Nanobody variants against a Pseudomonas LysR family transcriptional regulator

Target sequence: MKLDEELFTEIDLNALFILLVVYRERGVTRAAQRLNIKQPAVSNTLAKLRIHFQDPLFIRHARGLTPTPKANEIMQGLTPALMKIQEVLRP

Starting nanobody, numbered sequentially like the target: QVQLVESGGGSVQAGGSLRLSCAASGQTSSIFNFGWFRQAPGKEREGVAALQIRRGSTYYADSVKGRFTVSLDNAKNTVYLQMNSLKPEDTALYYCAALVLNSRGSGSGGSSLYWGQGTQVTVSA

Predicted starting complex, target first:
Amino acid sequence: MKLDEELFTEIDLNALFILLVVYRERGVTRAAQRLNIKQPAVSNTLAKLRIHFQDPLFIRHARGLTPTPKANEIMQGLTPALMKIQEVLRP
Amino acid sequence: QVQLVESGGGSVQAGGSLRLSCAASGQTSSIFNFGWFRQAPGKEREGVAALQIRRGSTYYADSVKGRFTVSLDNAKNTVYLQMNSLKPEDTALYYCAALVLNSRGSGSGGSSLYWGQGTQVTVSA
């Protein structure tokens, strides 16, 4: 199987990790706090991913931040992929 | 390294049309996606439309689908947003955004997001 290298030059893999943290926290501010980075960095990452995936990814409601069906679909594939990467990164 | 300048905003009555332009300058050959976003007073900035240059695919938010059309004039490095059947709910500051590939020689890879300064659209009932 051949990797589409252009896809990986377009999206920084760390952006996908930030997406997972936003998904888990259900909030941009909480994700920024958990990652110990500034909120604009998280917001800009989401804006890039929204353009890339052509989807809002999250919708703000009276009850807070809700993932879109596309975001749920992405997380179904992304979570096991990141777990595999974690296995490789362990010393 | 990339500059984006929006134009074409203004005031229009409901049912009317406007065409927004976003002229890109600088290292424009590295742009691979464009997006249009909007922000109404007191609300968060939301995605409206997007265009992938390589595949030519387009995206529209549900609230504008069928009324708005995004297009690209490659020769002018200009992306357009044609807005038809405008509603008062479309009133907002409209921003152009571009995804630009980082330099291959930087060693970091990935892309950077650039924003325009925005152009105001006001739709009266």

All structures and outcomes described here were computed, and none has been tested experimentally.

Round 1 swapped the nanobody's T to M at position 58, a CDR2 site in marginal contact with target Q54. Predicted binding was essentially unchanged. M58 stayed just as peripheral, and the starting design remained the running best.

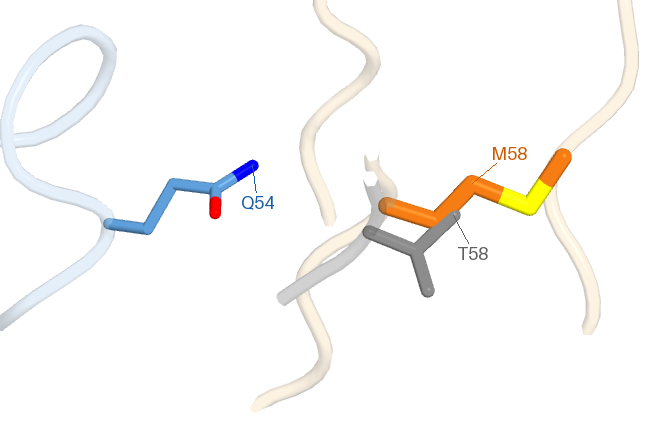
T to M at position 58 near target Q54, with the old side chain gray, the new one orange and target residues blue. Dashes in these pictures mark polar contacts in a single prediction; the text follows the consensus of the predictions, so the two can differ.

Round 2 combined F to R at position 32 with Y to H at position 59. F32, in CDR1, had rested against target E10, and Y59, in CDR2, against the target loop of Q54, D55 and P56. The variant ranked worse. It could not be placed reliably on the target, and the cost could have come from losing either large ring.

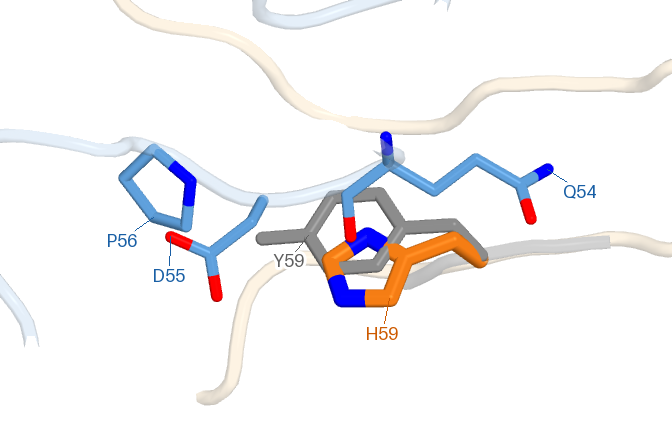
Y to H at position 59, with target Q54, D55 and P56.

Round 3 changed only the residue lying on that loop, Y to E at position 59. This was predicted to impair binding. No dependable pose emerged. Glutamate lacks a flat packing face and would bring negative charge near target D55, either of which may explain the loss.

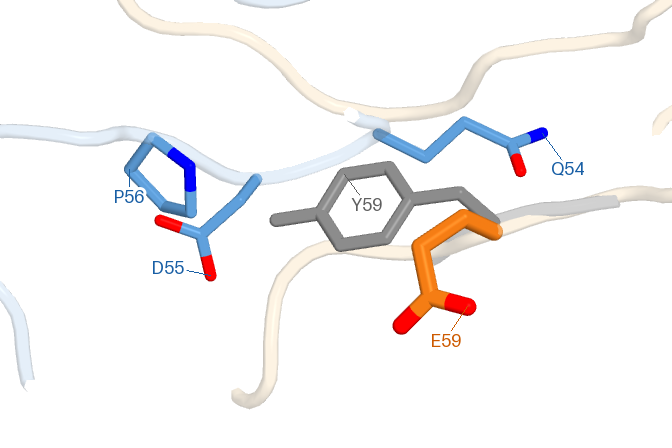
Y to E at position 59, with target Q54, D55 and P56.

Round 4 made two CDR3 swaps, L to K at position 101 and G to L at position 109. L101 had leaned on target T9 and E10, while G109 had no consistent contact. The modelled interaction got stronger, and this variant became the running best. K101 formed a salt bridge with target E6, and L109 grazed target F8 and T9. A positive charge plausibly suits this acidic helix, although the two swaps were not separated.

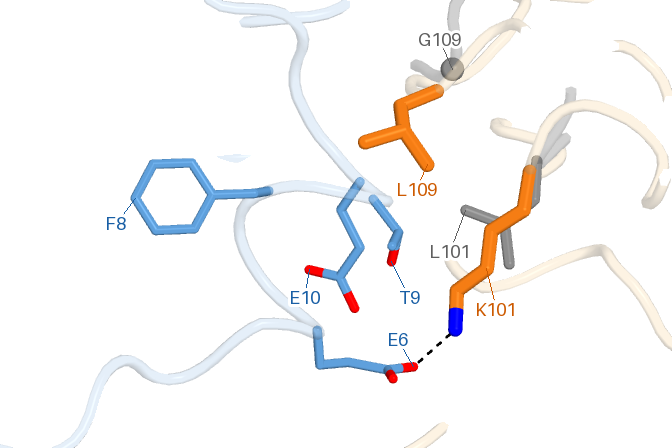
L to K at position 101 and G to L at position 109, with target E6, F8, T9 and E10.

Round 5 introduced Y to D at position 59, where the ring still covered target Q54, D55 and P56. The design ranked worse and was set aside. D59 reached only Q54. Nanobody Q52 gained a hydrogen bond to the backbone of target H52 and packing against Q54, but these apparently could not make up for replacing the ring with a short acid.

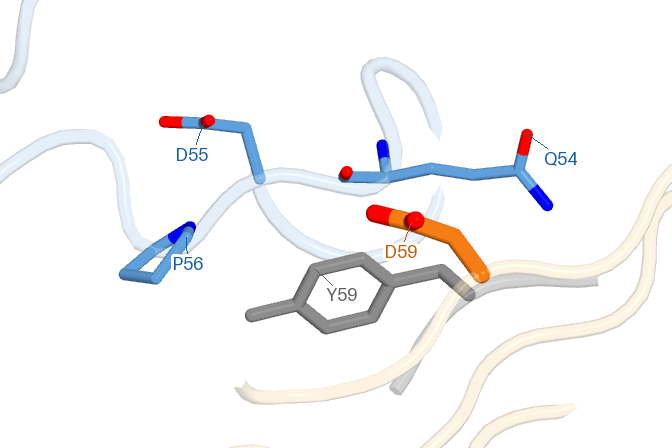
Y to D at position 59, with target Q54, D55 and P56.

Round 6 repeated Y to D at position 59, adding S to W at position 111 and L to W at position 113 in CDR3. S111 had hydrogen-bonded to the backbone of target E10 and, through its own backbone, to target K48. L113 had lightly touched target N44, A47, K48 and I51. The variant was predicted to bind far more weakly. Its pose was uncertain. The drop exceeded that with D59 alone, suggesting that one or both tryptophans crowded the interface.

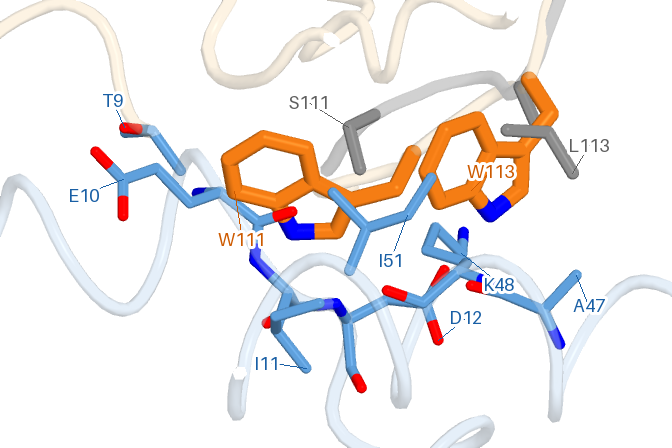
S to W at position 111 and L to W at position 113, laid onto the earlier pose, with target T9 to D12, A47, K48 and I51.

Round 7 swapped N to L at position 33, G to Q at position 110 and L to S at position 113. N33, in CDR1, had packed against target I51, G110 had skimmed target F8, T9, E10 and D12, and L113 had brushed the target's N44 to I51 helix. The result ranked far worse. With no reliable pose, the cause remained open, though losing the glycine may have restricted the shape of CDR3.

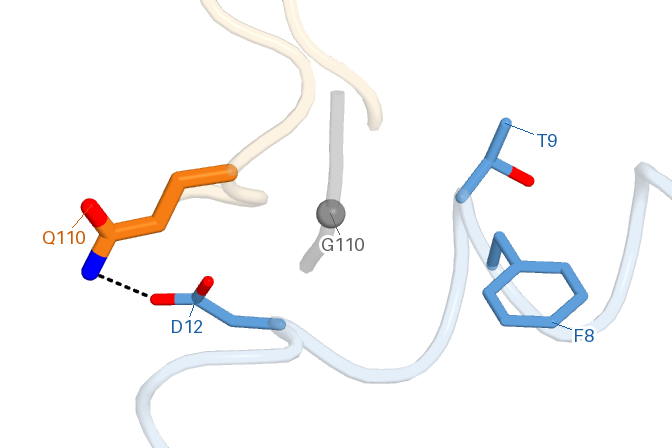
G to Q at position 110, with target F8, T9 and D12.

Round 8 brought together Y to G at position 59, G to P at position 110 and S to D at position 111. These sites had respectively covered the target's Q54 loop, skimmed the stretch around T9, and bonded to E10 and K48. The modelled interaction got weaker. G59 only grazed target Q54, and P110 only D12. D111 lost the bond to E10 but added packing and a salt bridge with K48. Elsewhere, nanobody R54 gained salt bridges to target D4 and E10, and nanobody A50 met target Q54. The lost ring and stiffened loop may have outweighed these gains.

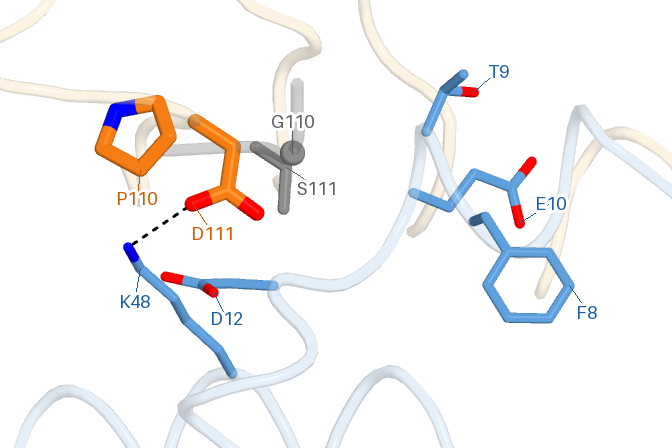
G to P at position 110 and S to D at position 111, with target F8, T9, E10, D12 and K48.

Round 9 swapped L to Y at position 109, S to R at position 111 and L to Y at position 113. Both leucines had made light contacts, near target T9 and K48 respectively, and S111 had bridged target E10 and K48. The swaps were predicted to impair binding severely. No pose could be trusted. All three side chains were larger, and arginine would put positive charge near K48, so crowding and repulsion were both possible.

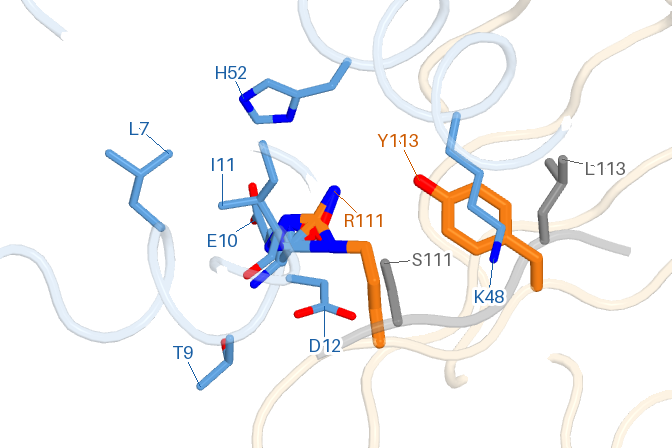
S to R at position 111 and L to Y at position 113, with target residues including T9, E10, K48 and H52.

Round 10 changed F to W at position 34, a CDR1 site with little contact beyond a slight touch on target I51. This design ranked better and took over as the running best. W34 was equally remote, while nanobody R54 gained salt bridges to target D4 and E10. The larger ring may have acted indirectly by adjusting the neighboring loops, though the same bridges had appeared in round 8 without an overall gain.

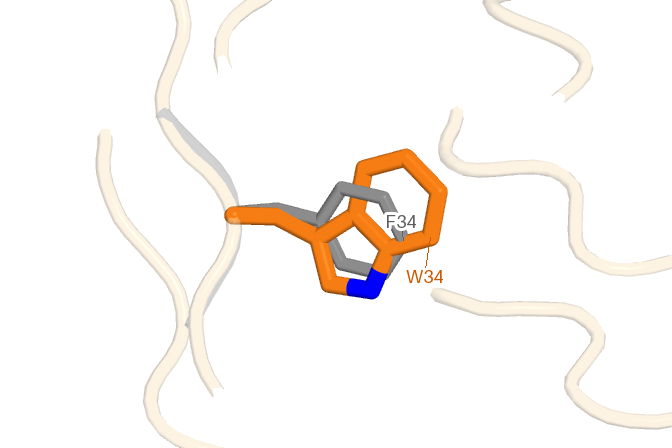
F to W at position 34, with no target residue close enough to be drawn.

Round 11 combined Y to L at position 59, L to V at position 109 and L to F at position 113. The old residues had packed, in that order, against target Q54 and D55, against T9, and against N44 and K48. The modelled interaction got much weaker. The variant found no convincing placement. Every replacement was hydrophobic, which suggested that shape also mattered at one or more of these sites.

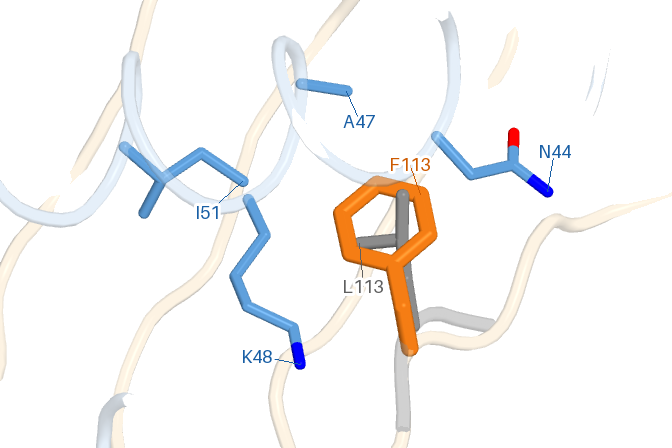
L to F at position 113, with target N44, A47, K48 and I51.

Round 12 swapped Q to N at position 52 in CDR2, where the glutamine hydrogen-bonded to the backbone of target H52 and lay against target Q54. The variant ranked about level, so the running best stood. The shorter amide lost the bond and only brushed Q54, implying that these contacts contributed little.

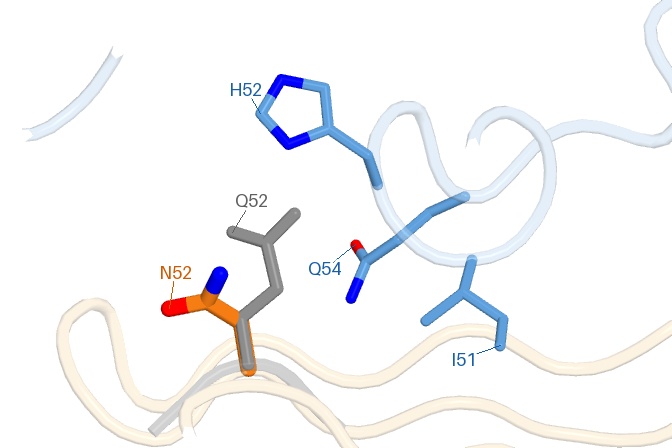
Q to N at position 52, with target I51, H52 and Q54.

Round 13 made the swap S to N at position 111, the residue bonded to target E10 and K48. Predicted binding held steady, and serine was retained. N111 kept both links and added a hydrogen bond to the backbone of target T9. Either small, neutral polar side chain seemed adequate.

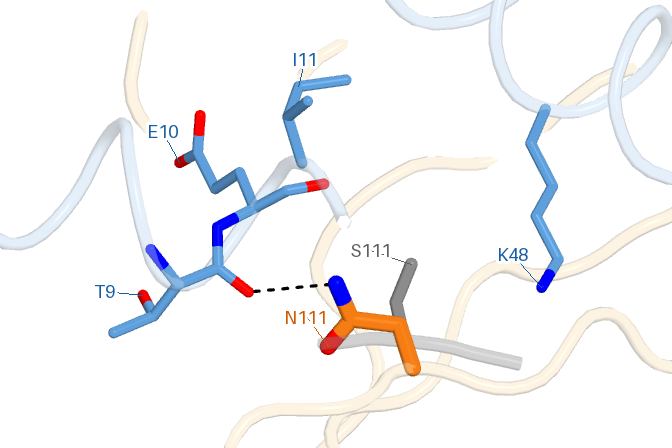
S to N at position 111, with target T9, E10, I11 and K48.

Round 14 swapped N to A at position 33, S to T at position 57 and T to M at position 58. N33 had rested on target I51, S57 had hydrogen-bonded to target Q54 through backbone and side chain, and T58 had grazed Q54. The design was predicted to bind more tightly and became the running best. A33 made less contact with I51, T57 preserved the bonds, and M58 remained peripheral. The contacts did not explain the gain. M58 had been neutral in round 1, which pointed tentatively to the other swaps or their combination.

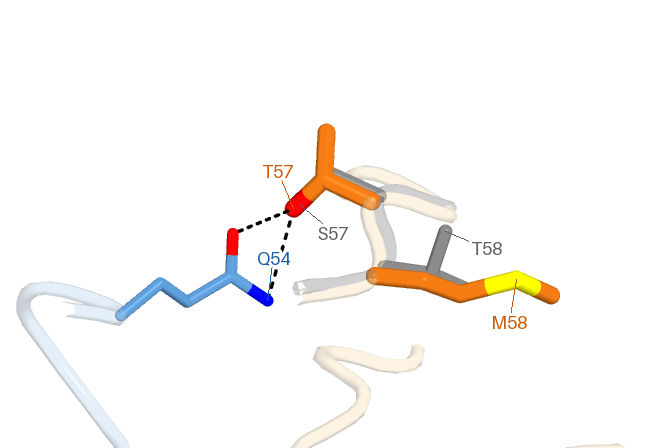
S to T at position 57 and T to M at position 58, with target Q54.

Round 15 paired Y to F at position 59, on the target's Q54 loop, with G to Y at position 110, which had skimmed target F8, T9, E10 and D12. The pair ranked far worse. F59 kept the packing against Q54, D55 and P56, Y110 settled against target D12, and nanobody L113 gained packing on target K48. Bulk in place of glycine was a plausible cause, but loss of the Y59 hydroxyl could not be excluded.

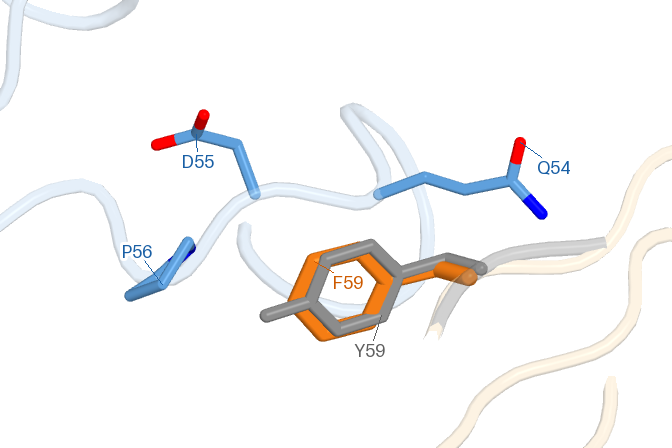
Y to F at position 59, with target Q54, D55 and P56.

Round 16 changed K to N at position 101 and L to F at position 113. K101 had formed the salt bridge with target E6, and L113 had lain against target N44. The variant was predicted to bind much more weakly. N101 only brushed target T9, and F113 packed instead on target A47, K48 and I51. Nanobody Q52 gained a bond to the I51 backbone, while Y59 lost target P56. The missing charge and a shift caused by the larger ring may both have contributed.

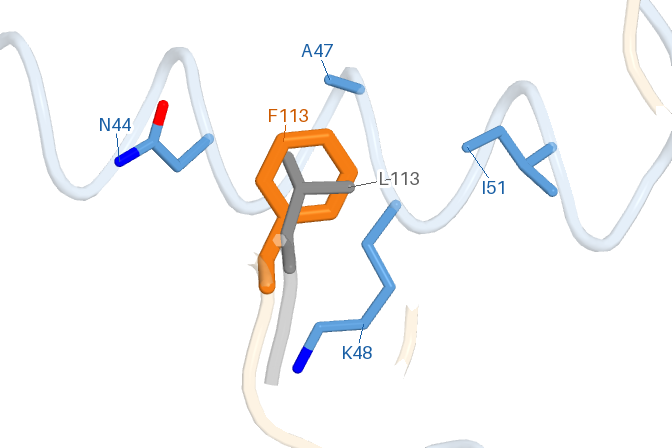
L to F at position 113, with target N44, A47, K48 and I51.

Round 17 swapped L to F at position 99, a CDR3 residue seated against target K48 and I51. This single change ranked far worse. No reliable pose remained, suggesting that a rigid ring did not fit the space that leucine filled.

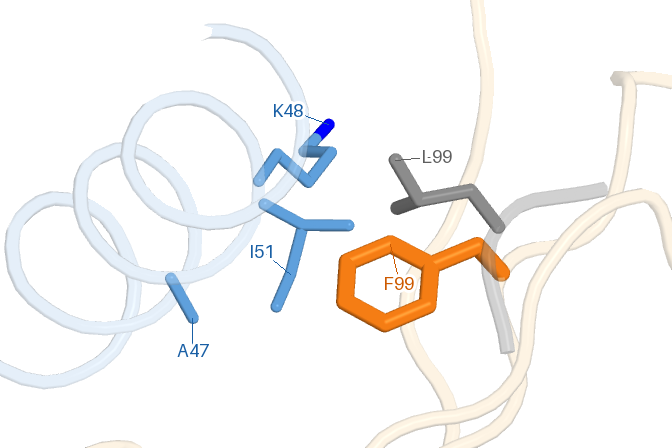
L to F at position 99, with target A47, K48 and I51.

Round 18 restored three starting residues through A to N at position 33, W to F at position 34 and K to L at position 101. A33 and W34 had lightly touched target I51, and K101 had paired with target E6. The reversal was predicted to impair binding greatly. N33 packed on I51 again, F34 stayed marginal, and L101 lay against target E10 without the salt bridge. Nanobody Q52 also lost its bond to target H52. The result supported the three replaced residues as a group, without singling one out.

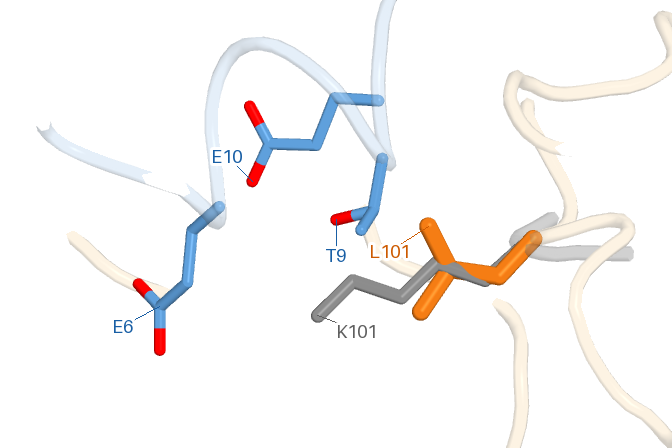
K to L at position 101, with target E6, T9 and E10.

Round 19 swapped F to I at position 32, L to M at position 109 and L to E at position 113. F32 had packed against target E10, L109 had grazed target F8, T9 and D12, and L113 had rested on target N44. The modelled interaction got far weaker. I32 and E113 kept their partners and M109 packed on T9, but nanobody W115 lost a hydrogen bond to N44. Such modest contact changes did not readily account for so large a drop.

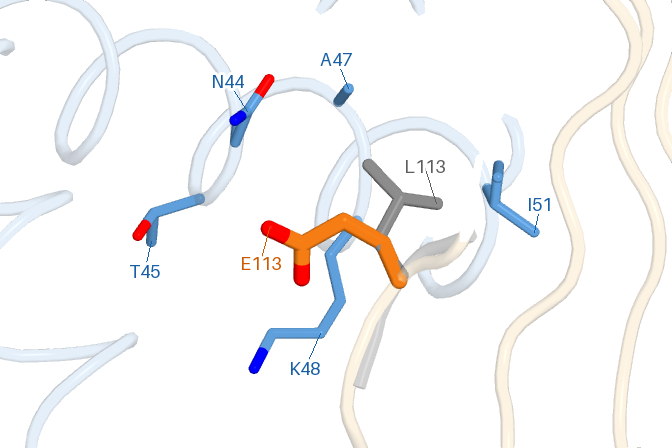
L to E at position 113, with target N44, T45, A47, K48 and I51.

The best design overall came from round 14 and carried A33, W34, T57, M58, K101 and L109. It ranked far better than the start, with moderate confidence in its predicted interface.

Final nanobody: QVQLVESGGGSVQAGGSLRLSCAASGQTSSIFAWGWFRQAPGKEREGVAALQIRRGTMYYADSVKGRFTVSLDNAKNTVYLQMNSLKPEDTALYYCAALVKNSRGSGSLGSSLYWGQGTQVTVSA

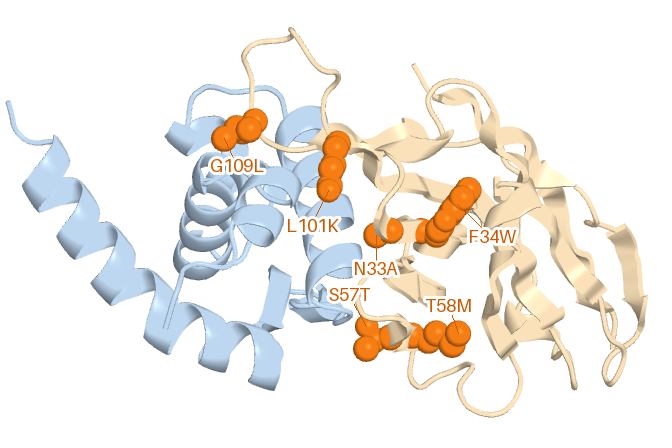
The final complex, with the target pale blue, the nanobody pale orange and side chains that differ from the start as orange spheres.

Overall, the predictions favored positive charge facing the target's acidic D4, E6 and E10, supplied by nanobody R54 and K101, with F32 packed against E10. On the target's N44 to I51 helix, they favored leucine at nanobody positions 99 and 113, beside framework F37 and W115. The target's Q54 to P56 loop was best served by tyrosine at position 59, with a small hydroxyl residue at 57 bonding to Q54. Serine or asparagine suited position 111, and tryptophan suited 34, probably indirectly. Framework E44 paired with target R60, but like F37, R54 and W115 it was never varied.

The clearest things to avoid were an acid at position 59 and phenylalanine at 99. Replacing G110 or L113, or putting a bulky residue at 111, also always accompanied weaker predicted binding, although only in combination with other swaps.